# Mutating an antibody against an addiction module antidote protein

Our target was the addiction module antidote protein from Pseudomonadota: MTVTTREFDAARYLKNEKMMAMYLETVLEEGTTAEFIQALNTVARAKGMSELAEKTGIGRESLYKTLSSEKPRFDTILKIISALGLSLSINAKDAVA

Our starting antibody Fv, numbered sequentially along each chain, was: VH: QVQLQESGPGLVKPSETLSLTCTVSGFFSDNHYYHWVRQAPGKGLEWLGVILTSGFSNYNTPFTSRLTISVDTSKNQFSLKLSSVTAADTAVYYCARGYRRYISHWGQGTLVTVSS VL: EIVLTQSPDFQSVTPKEKVTITCRASQSVSFYLHWYQQKPDQSPKLLIPHAMVLASGIPSRFSGSGSGTDFTLTINSLEAEDAATYYCQQGQSRQWTFGQGTKLEIK

Structure prediction before any mutation:
């Protein structure tokens, strides 16, 4: 049996860039690389692959391939994140001390 | 699936040191942050501090003179020592695991009573 | 110190009602406001990290909103199992703080 609750939950975060960012950040912190790529795929499909292809300059088939891959190219992931209106940051772990 | 279990004496005399250990089953690594939080009976949650497996730590400011949190990676454990306890330190003590800004997993908690 | 003030302290509620709990921070915490549920005699449980992101396994009747200083937890159609105390927590500063808690009881 397939439960669609997760799809509805993900859709609630697609209303603006800040909501997308917090959703993706949470998945990045808690999940595996594969779970993050799947979350990114969900966001990309909801925003529209044709629009994303136009913004990135990457063919639609290459975008689908990247977002279904277990080991996507990192430079492609960065382009997709940027085209969604998002950016990545790096923080030192010892900032809590 | 990670599980956290607190252990230690449930009764501590005033002025002595409260000492607890948290044993972490499953993944114990520098990708996570390990916390102590307490809850006095009938009261809210109070964050005590955090430690990474590297040994870096940060304490809630009022506790910095009395609190030590430490880690033993060979045993998958982190520990709490709170010196000079009073009745005000009576609480359920939770160990927890989380990320940079929040807690994702909590231990079952252990009641520590400070009684003269 | 960032003080988190929850409202109300206590609420007696009827099943199926919509319940709203607020958390106000004394200064901006951006989106780094998190909600926990603590049922009687149990440990706290993560409900909503980052103000609005539902944690794994949390029913969709729970939702969160807000940023900066004003945050809301909503239970869209209350169920009996939702009787618990709810806490907000900020992780913006290195000195974490919790709200004082909001206790929900079923009428």
């Amino acid at each position: 049996m397939t439960v669609t609750t997760r799809e509805f939950d993900a859709a609630r975060y697609l209303k603006n860039e800040k909501m997308m960012a917090m959703y993706l950040e949470t998945v990045l912190e808690e999940g595996t690389t594969a779970e993050f790529i799947q979350a990114l795929n969900t966001v990309a499909r909801a925003k529209g692959m044709s629009e994303l292809a136009e913004k990135t300059g990457i063919g639609r088939e290459s975008l689908y391939k990247t977002l279904s891959s277990e080991k996507p190219r990192f430079d492609t992931i960065l382009k997709i994140i940027s085209a969604l209106g998002l950016s990545l940051s790096i923080n030192a772990k010892d900032a809590v001390a | 699936q990670v599980q956290l279990q607190e252990s230690g004496p449930g009764l501590v005399k005033p002025s002595e040191t409260l000492s607890l250990t948290c044993t972490v089953s499953g993944f114990f690594s520098d990708n996570h942050y390990y916390h102590w939080v307490r809850q006095a009976p009938g009261k809210g949650l109070e964050w005590l501090g955090v430690i990474l497996t590297s040994g870096f730590s940060n304490y809630n400011t009022p506790f910095t003179s009395r609190l030590t949190i430490s880690v033993d990676t060979s045993k998958n454990q982190f520990s709490l020592k709170l010196s000079s306890v009073t009745a005000a330190d009576t609480a359920v003590y939770y160990c927890a695991r989380g990320y940079r800004r929040y807690i994702s997993h909590w231990g079952q908690g252990t009641l520590v009573t400070v009684s003269s | 110190e960032i003080v988190l003030t929850q409202s109300p302290d206590f609420q007696s509620v009827t099943p199926k009602e919509k319940v709203t709990i607020t958390c106000r921070a004394s200064q901006s915490v951006s989106f780094y406001l998190h909600w926990y549920q603590q049922k009687p005699d149990q440990s706290p449980k993560l409900l909503i990290p980052h103000a609005m992101v539902l944690a794994s396994g949390i029913p969709s009747r729970f939702s969160g909103s807000g940023s900066g200083t004003d945050f809301t937890l909503t239970i869209n159609s209350l169920e009996a199992e939702d009787a618990a105390t709810y806490y907000c927590q900020q992780g913006q500063s290195r000195q974490w703080t919790f709200g004082q808690g909001t206790k929900l009881e079923i009428k």

Every structure and binding effect here is a model's prediction, presumably a reasonable guess, but never a measurement.

## 1. Heavy Y99F and light G91K

Let's begin with heavy Y99, which lay against target E29 and E30, and light G91, which had no steady contact. Judged against the start, this mutant's predicted hold was firmer, making it our reference, the best design so far.

Heavy F99 kept both contacts and light K91 reached target V96, while heavy R100 and R101 gained salt bridges to target E25. The added contacts may have helped, but neither mutation was tested alone.

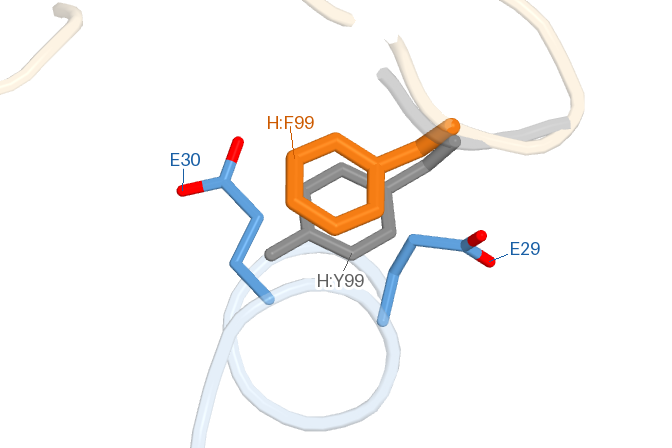
Here is heavy Y99F beside target E29 and E30, with the old side chain gray, the new orange and target residues blue. Only one of the repeated predictions is pictured each time, with dashes for its possible hydrogen bonds; a bond that most other predictions lack is treated as absent in the text.

## 2. Heavy F99V and light F31R

Heavy F99 touched target E29 and E30, and light F31 touched target K18 and M22. This pair was flagged as probably far looser, so the reference stayed.

No reliable pose emerged. Perhaps losing two aromatic rings removed too much packing surface.

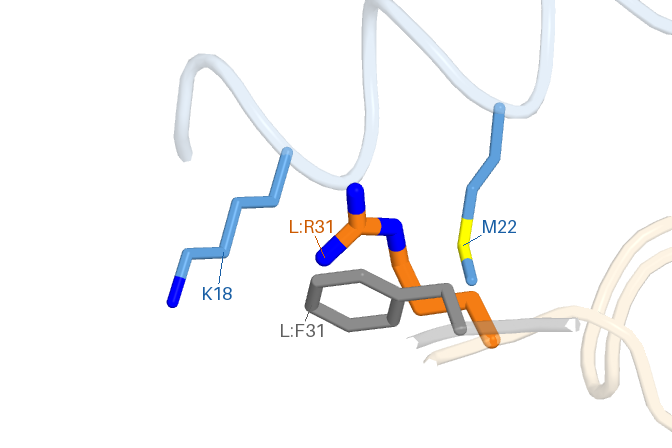
Light F31R appears with target K18 and M22.

## 3. Heavy S57T and light S30D

Neither serine touched the target steadily. The computed binding call was no change, and we kept the reference.

The replacements made no steady contact either, which probably explains the tie, despite two new hydrogen bonds elsewhere.

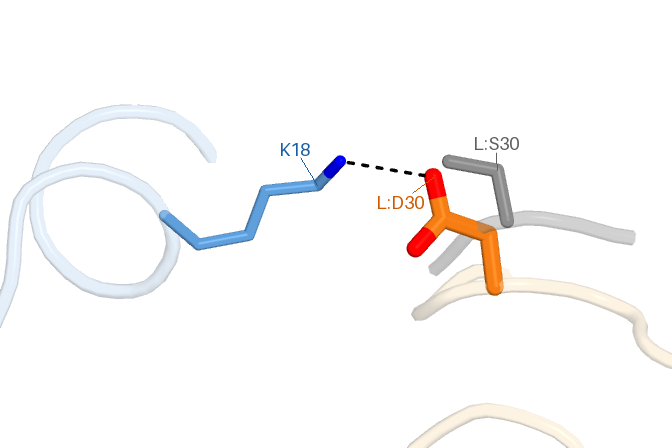
Light S30D appears with target K18.

## 4. Heavy F99Y and heavy R100T

Heavy F99 rested on target E29 and E30, while heavy R100 formed salt bridges with target E25 and E29 and touched V96. With these mutations introduced, the predicted verdict was improvement, and both were carried forward.

The restored tyrosine packed as before. Threonine gave up the salt bridges, kept the V96 contact and a backbone hydrogen bond to target E29, and added another bond to E29. A short hydroxyl side chain may suit that spot.

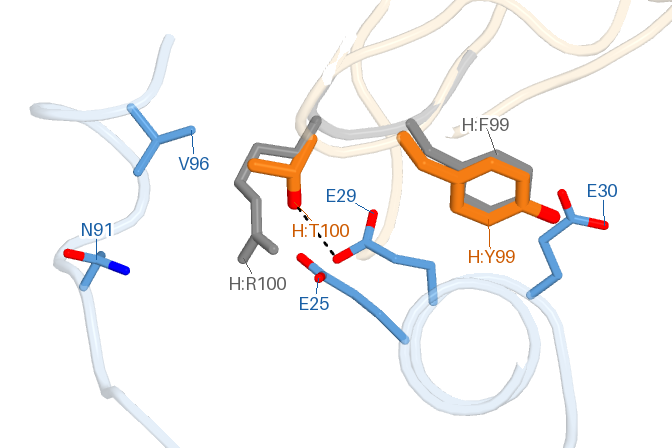
Heavy R100T and F99Y appear with target E25, E29, E30, N91 and V96.

## 5. Heavy Y33T and light M52D

Heavy Y33 touched target A97, and light M52 nestled against target Y13, M19 and M22. Judged against the reference, the modelled hold was far looser, and both mutations were dropped.

The complex could not be placed confidently. Putting aspartate's charge against that greasy patch was plausibly costly, as was losing the tyrosine ring.

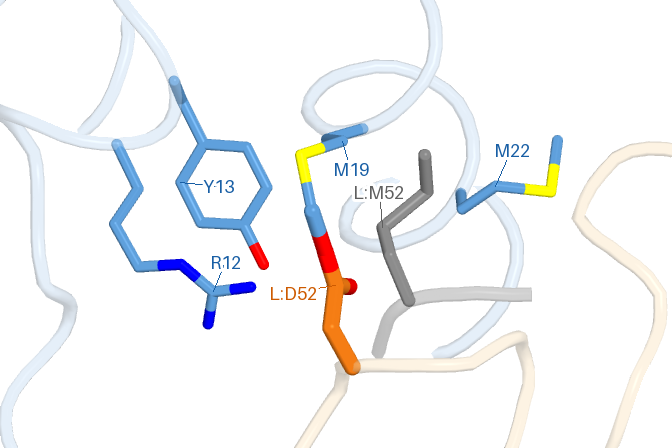
Light M52D appears with target R12, Y13, M19 and M22.

## 6. Heavy R101W and light Y32F

Both original residues held target E25, heavy R101 by a salt bridge and light Y32 by a hydrogen bond; the tyrosine also touched target M22. This mutant was flagged as probably much looser and set aside.

There was no trustworthy pose, but notice that tryptophan lacks the charge and phenylalanine the hydroxyl that had engaged that glutamate.

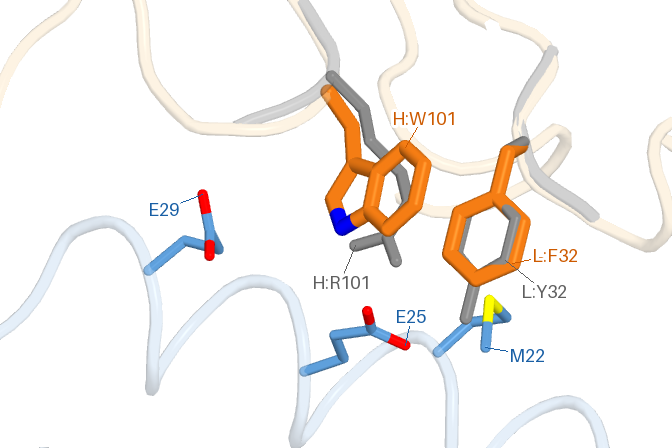
Heavy R101W and light Y32F are laid onto the earlier pose beside target M22, E25 and E29.

## 7. Heavy Y102R and light F31V

Heavy Y102 hydrogen-bonded to target E30, and light F31 lay against target K18 and M22. The computed call was a large loss, so the reference stood.

Arginine formed salt bridges with target E29 and E30, and valine kept both neighbors, but heavy T100 lost its backbone bond to E29. New charge pairs apparently could not make up for that bond and two rings.

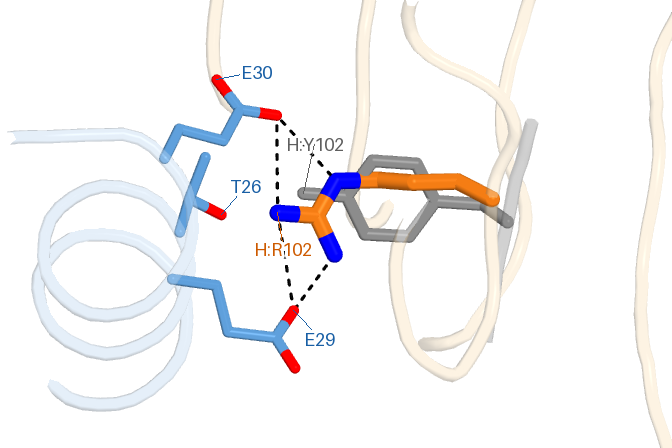
Heavy Y102R appears with target T26, E29 and E30.

## 8. Heavy R101P and light M52T

Heavy R101 paired with target E25, and light M52 covered target Y13, M19 and M22. The predicted verdict was severe impairment, and neither mutation was kept.

No dependable pose came back. Proline removes a charge and may distort the loop, while threonine may be too short and polar for the patch.

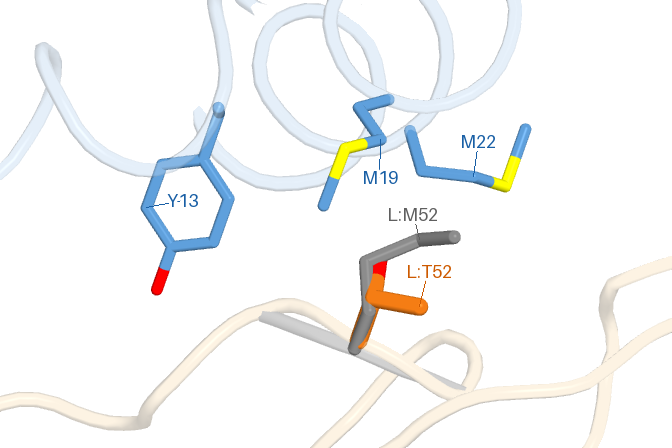
Light M52T is laid onto the earlier pose beside target Y13, M19 and M22.

## 9. Heavy N31R and heavy S57T

Heavy N31 only grazed target K93, and heavy S57 had no steady partner. The mutant's predicted hold was firmer, and it became the reference.

Arginine hydrogen-bonded to the backbone of target L28, E29 and G31, where a helix ends and exposed carbonyls can welcome a positive donor. It was the likelier contributor, since heavy T57 made no steady contact and had appeared in the neutral mutant 3.

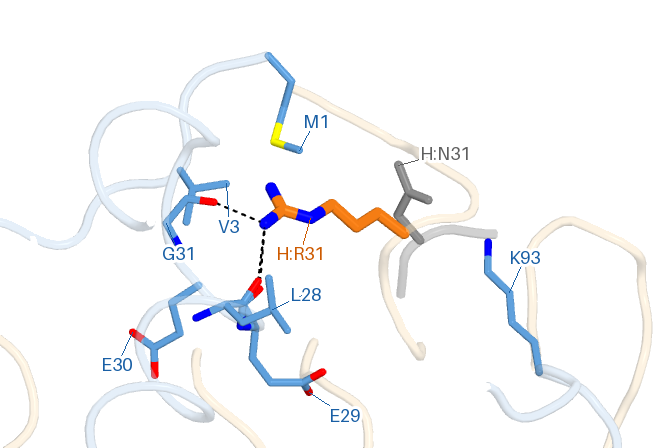
Heavy N31R appears with target L28, E29, G31 and K93.

## 10. Light M52L and light V53M

Both positions touched target Y13 and M22, with light M52 also reaching M19 and light V53 reaching T26. The pair was flagged as probably looser, leaving the reference in place.

The pose shifted. Leucine retained only target Y13, methionine kept valine's partners, and heavy Y102 stopped packing against target E30. Reshaping two neighbors together may have displaced the target.

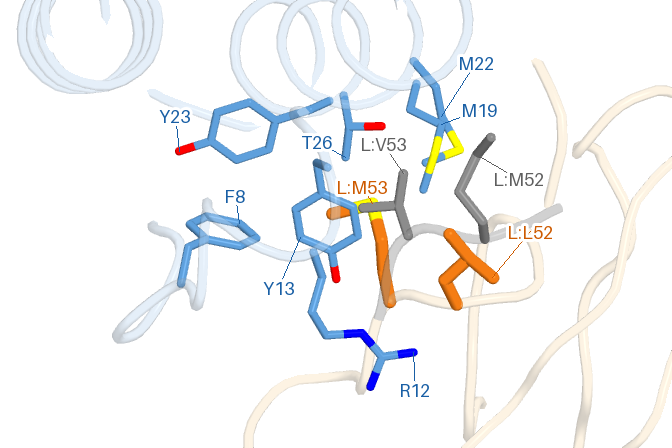
Light M52L and V53M appear with target Y13, M19, M22 and T26.

## 11. Heavy Y99K and light F31S

Heavy Y99 leaned on target E29 and E30, and light F31 on target K18 and M22. The modelled binding call was a loss, and we kept the reference.

Lysine bonded to target E29's backbone, but heavy R31 lost its bonds there and nearby, and serine let go of target K18. The lysine may have competed with heavy R31.

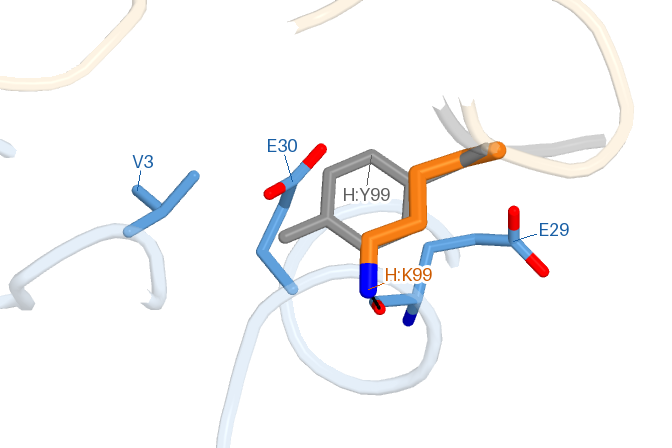
Heavy Y99K appears with target V3, E29 and E30.

## 12. Heavy Y99F and light V53M

Heavy Y99 met target E29 and E30, while light V53 met target Y13, M22 and T26. With both replaced, the expected verdict was impairment, so neither change stayed.

Phenylalanine kept its contacts and methionine added target Y23, but light Y32 and H50 lost packing against target E25. Light V53M had now featured in two losses, suggesting that its extra length fitted poorly.

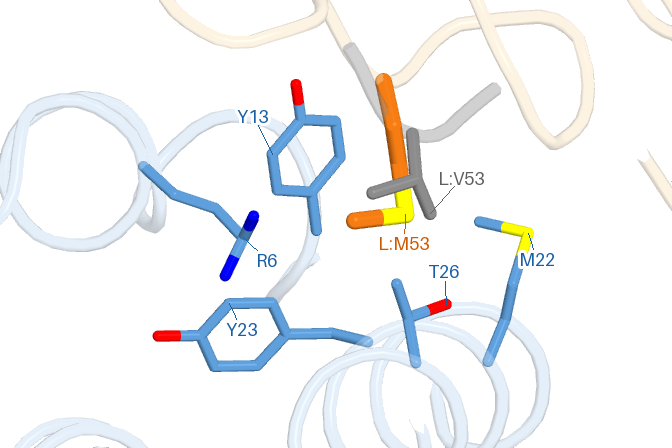
Light V53M appears with target Y13, M22, Y23 and T26.

## 13. Heavy D30Q and light W96V

Heavy D30 held target K93 by a salt bridge and a backbone hydrogen bond, and light W96 brushed target A97. The predicted hold was neither firmer nor looser, and the reference remained.

Glutamine kept only the backbone bond, and valine made no steady contact. That salt bridge therefore looked dispensable.

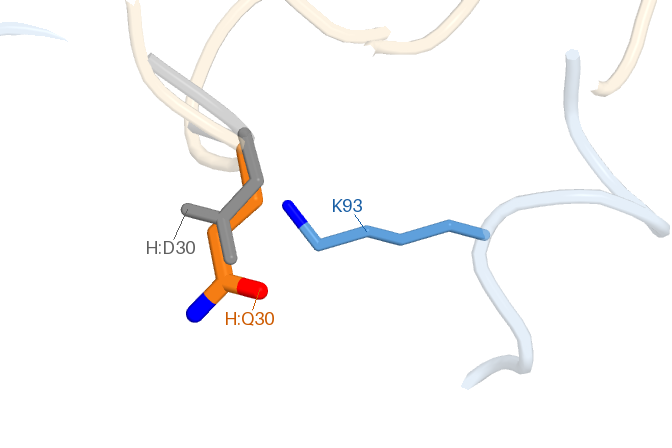
Heavy D30Q appears with target K93.

## 14. Heavy R31L and light W96K

Heavy R31 bonded to the backbone of target L28, E29 and G31, while light W96 skimmed target A97. This mutant was flagged as probably looser and dropped.

Lysine gained a bond to target A97's backbone, but leucine merely grazed target K93. Its side chain cannot donate hydrogen bonds, which likely contributed to the loss.

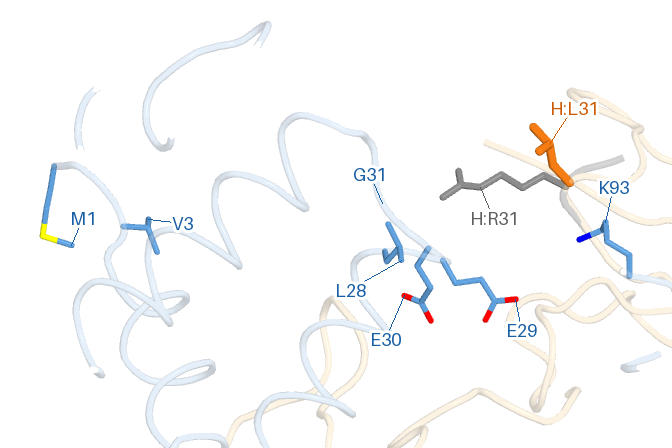
Heavy R31L appears with target L28, E29, G31 and K93.

## 15. Heavy H32I and heavy L52R

Heavy H32 had no steady contact, and heavy L52 rested against target K93. The computed call was a large loss, so the reference held.

Isoleucine found no partner, and arginine still touched target K93, but heavy D30 lost its backbone bond to that lysine. Charge repulsion or a reshaped loop could be responsible.

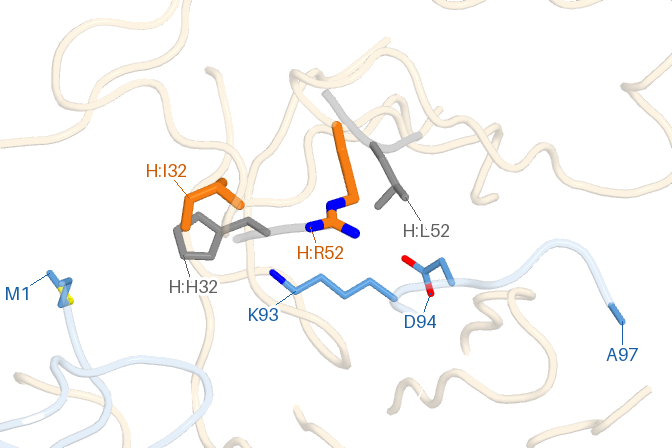
Heavy L52R and H32I appear with target M1, K93, D94 and A97.

## 16. Heavy Y99R and light S56E

Heavy Y99 covered target E29 and E30, whereas light S56 had no steady partner. The predicted verdict was severe impairment, and both mutations were discarded.

The pose moved, with arginine keeping only target E30, glutamate grazing target T2, and heavy T100 losing its backbone bond to target E29. Once again, heavy 99 seemed to prefer a ring.

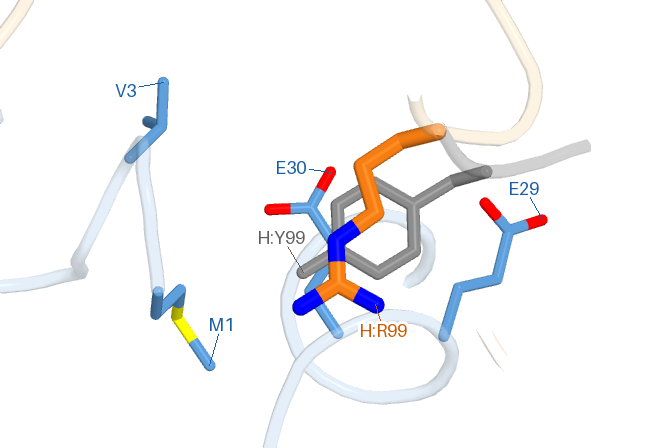
Heavy Y99R appears with target M1, V3, E29 and E30.

## 17. Heavy Y99F and light P49K

Heavy Y99 sat on target E29 and E30, and light P49, in the framework, scarcely reached target T26 and E30. The modelled hold matched that of the reference, which we kept.

Phenylalanine packed as tyrosine had. Lysine touched target T26 and formed a salt bridge with E30, but light H50 lost its bond to T26, so gains and losses may have cancelled.

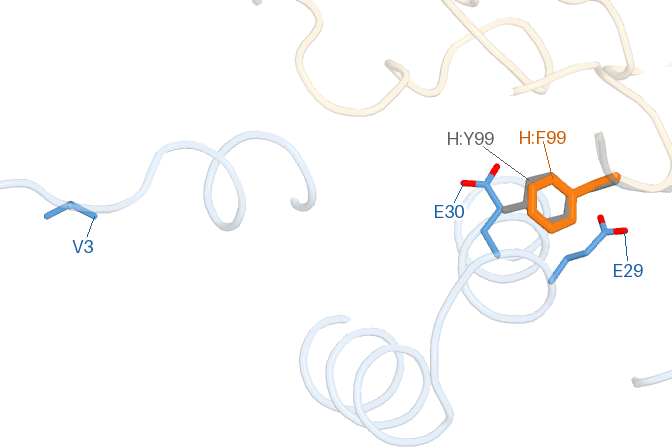
Heavy Y99F appears with target V3, E29 and E30.

## 18. Light M52L and light Q95P

Light M52 touched target Y13, M19 and M22, and light Q95 had no steady contact. The pair was flagged as probably tighter and became the reference.

With light V53 unchanged this time, leucine kept target M19 and M22, while proline made no steady contact. The contacts do not clearly explain the gain; leucine might fit more snugly, or proline might stiffen its loop.

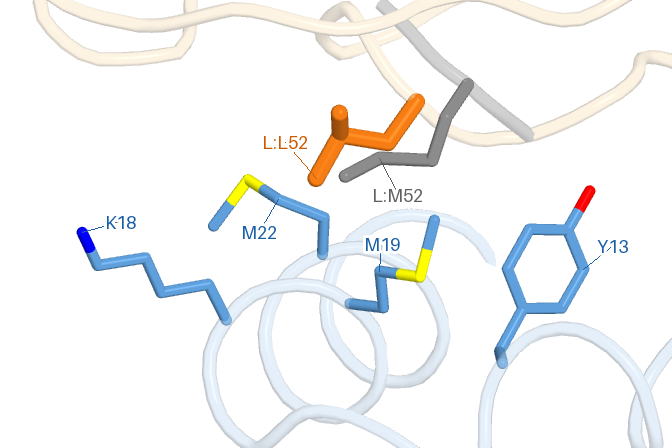
Light M52L appears with target Y13, K18, M19 and M22.

## What the predictions favored

Mutant 18 was the overall best, predicted to bind far better than the start. It carried heavy N31R, S57T and R100T with light M52L, G91K and Q95P.

Its sequence was: VH: QVQLQESGPGLVKPSETLSLTCTVSGFFSDRHYYHWVRQAPGKGLEWLGVILTSGFTNYNTPFTSRLTISVDTSKNQFSLKLSSVTAADTAVYYCARGYTRYISHWGQGTLVTVSS VL: EIVLTQSPDFQSVTPKEKVTITCRASQSVSFYLHWYQQKPDQSPKLLIPHALVLASGIPSRFSGSGSGTDFTLTINSLEAEDAATYYCQQKQSRPWTFGQGTKLEIK

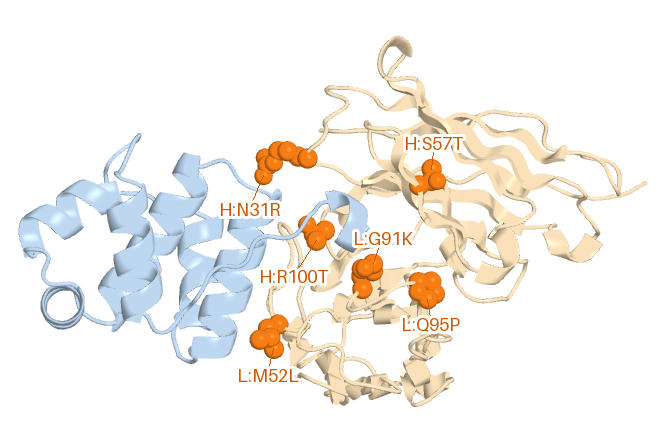
Here is the whole final complex, with the target pale blue, the binder pale orange and side chains that differ from the start as orange spheres.

So what did this target want? Remembering that mutations came in pairs, we can point to three regions. Around target E29 and E30, the predictions favored aromatic rings at heavy 99 and 102, threonine at heavy 100, and an arginine at heavy 31 to reach the backbone.

Along target Y13 to T26, they favored hydrophobic packing, with phenylalanine at light 31, leucine or methionine at light 52, and compact valine at light 53. Heavy R101 and light Y32 were best left alone.

At the target's tail, K93 to A97, the favored design offered packing from heavy Y33, L52 and F56, a backbone bond from heavy 30, and hydrogen-bond donors at light 91, 94 and 96.

The predictions argued against polar residues at light 52, methionine at light 53, and positive charges at heavy 52, 99 or 102. Even beside the target's glutamates, they preferred a well-placed ring to an extra charge.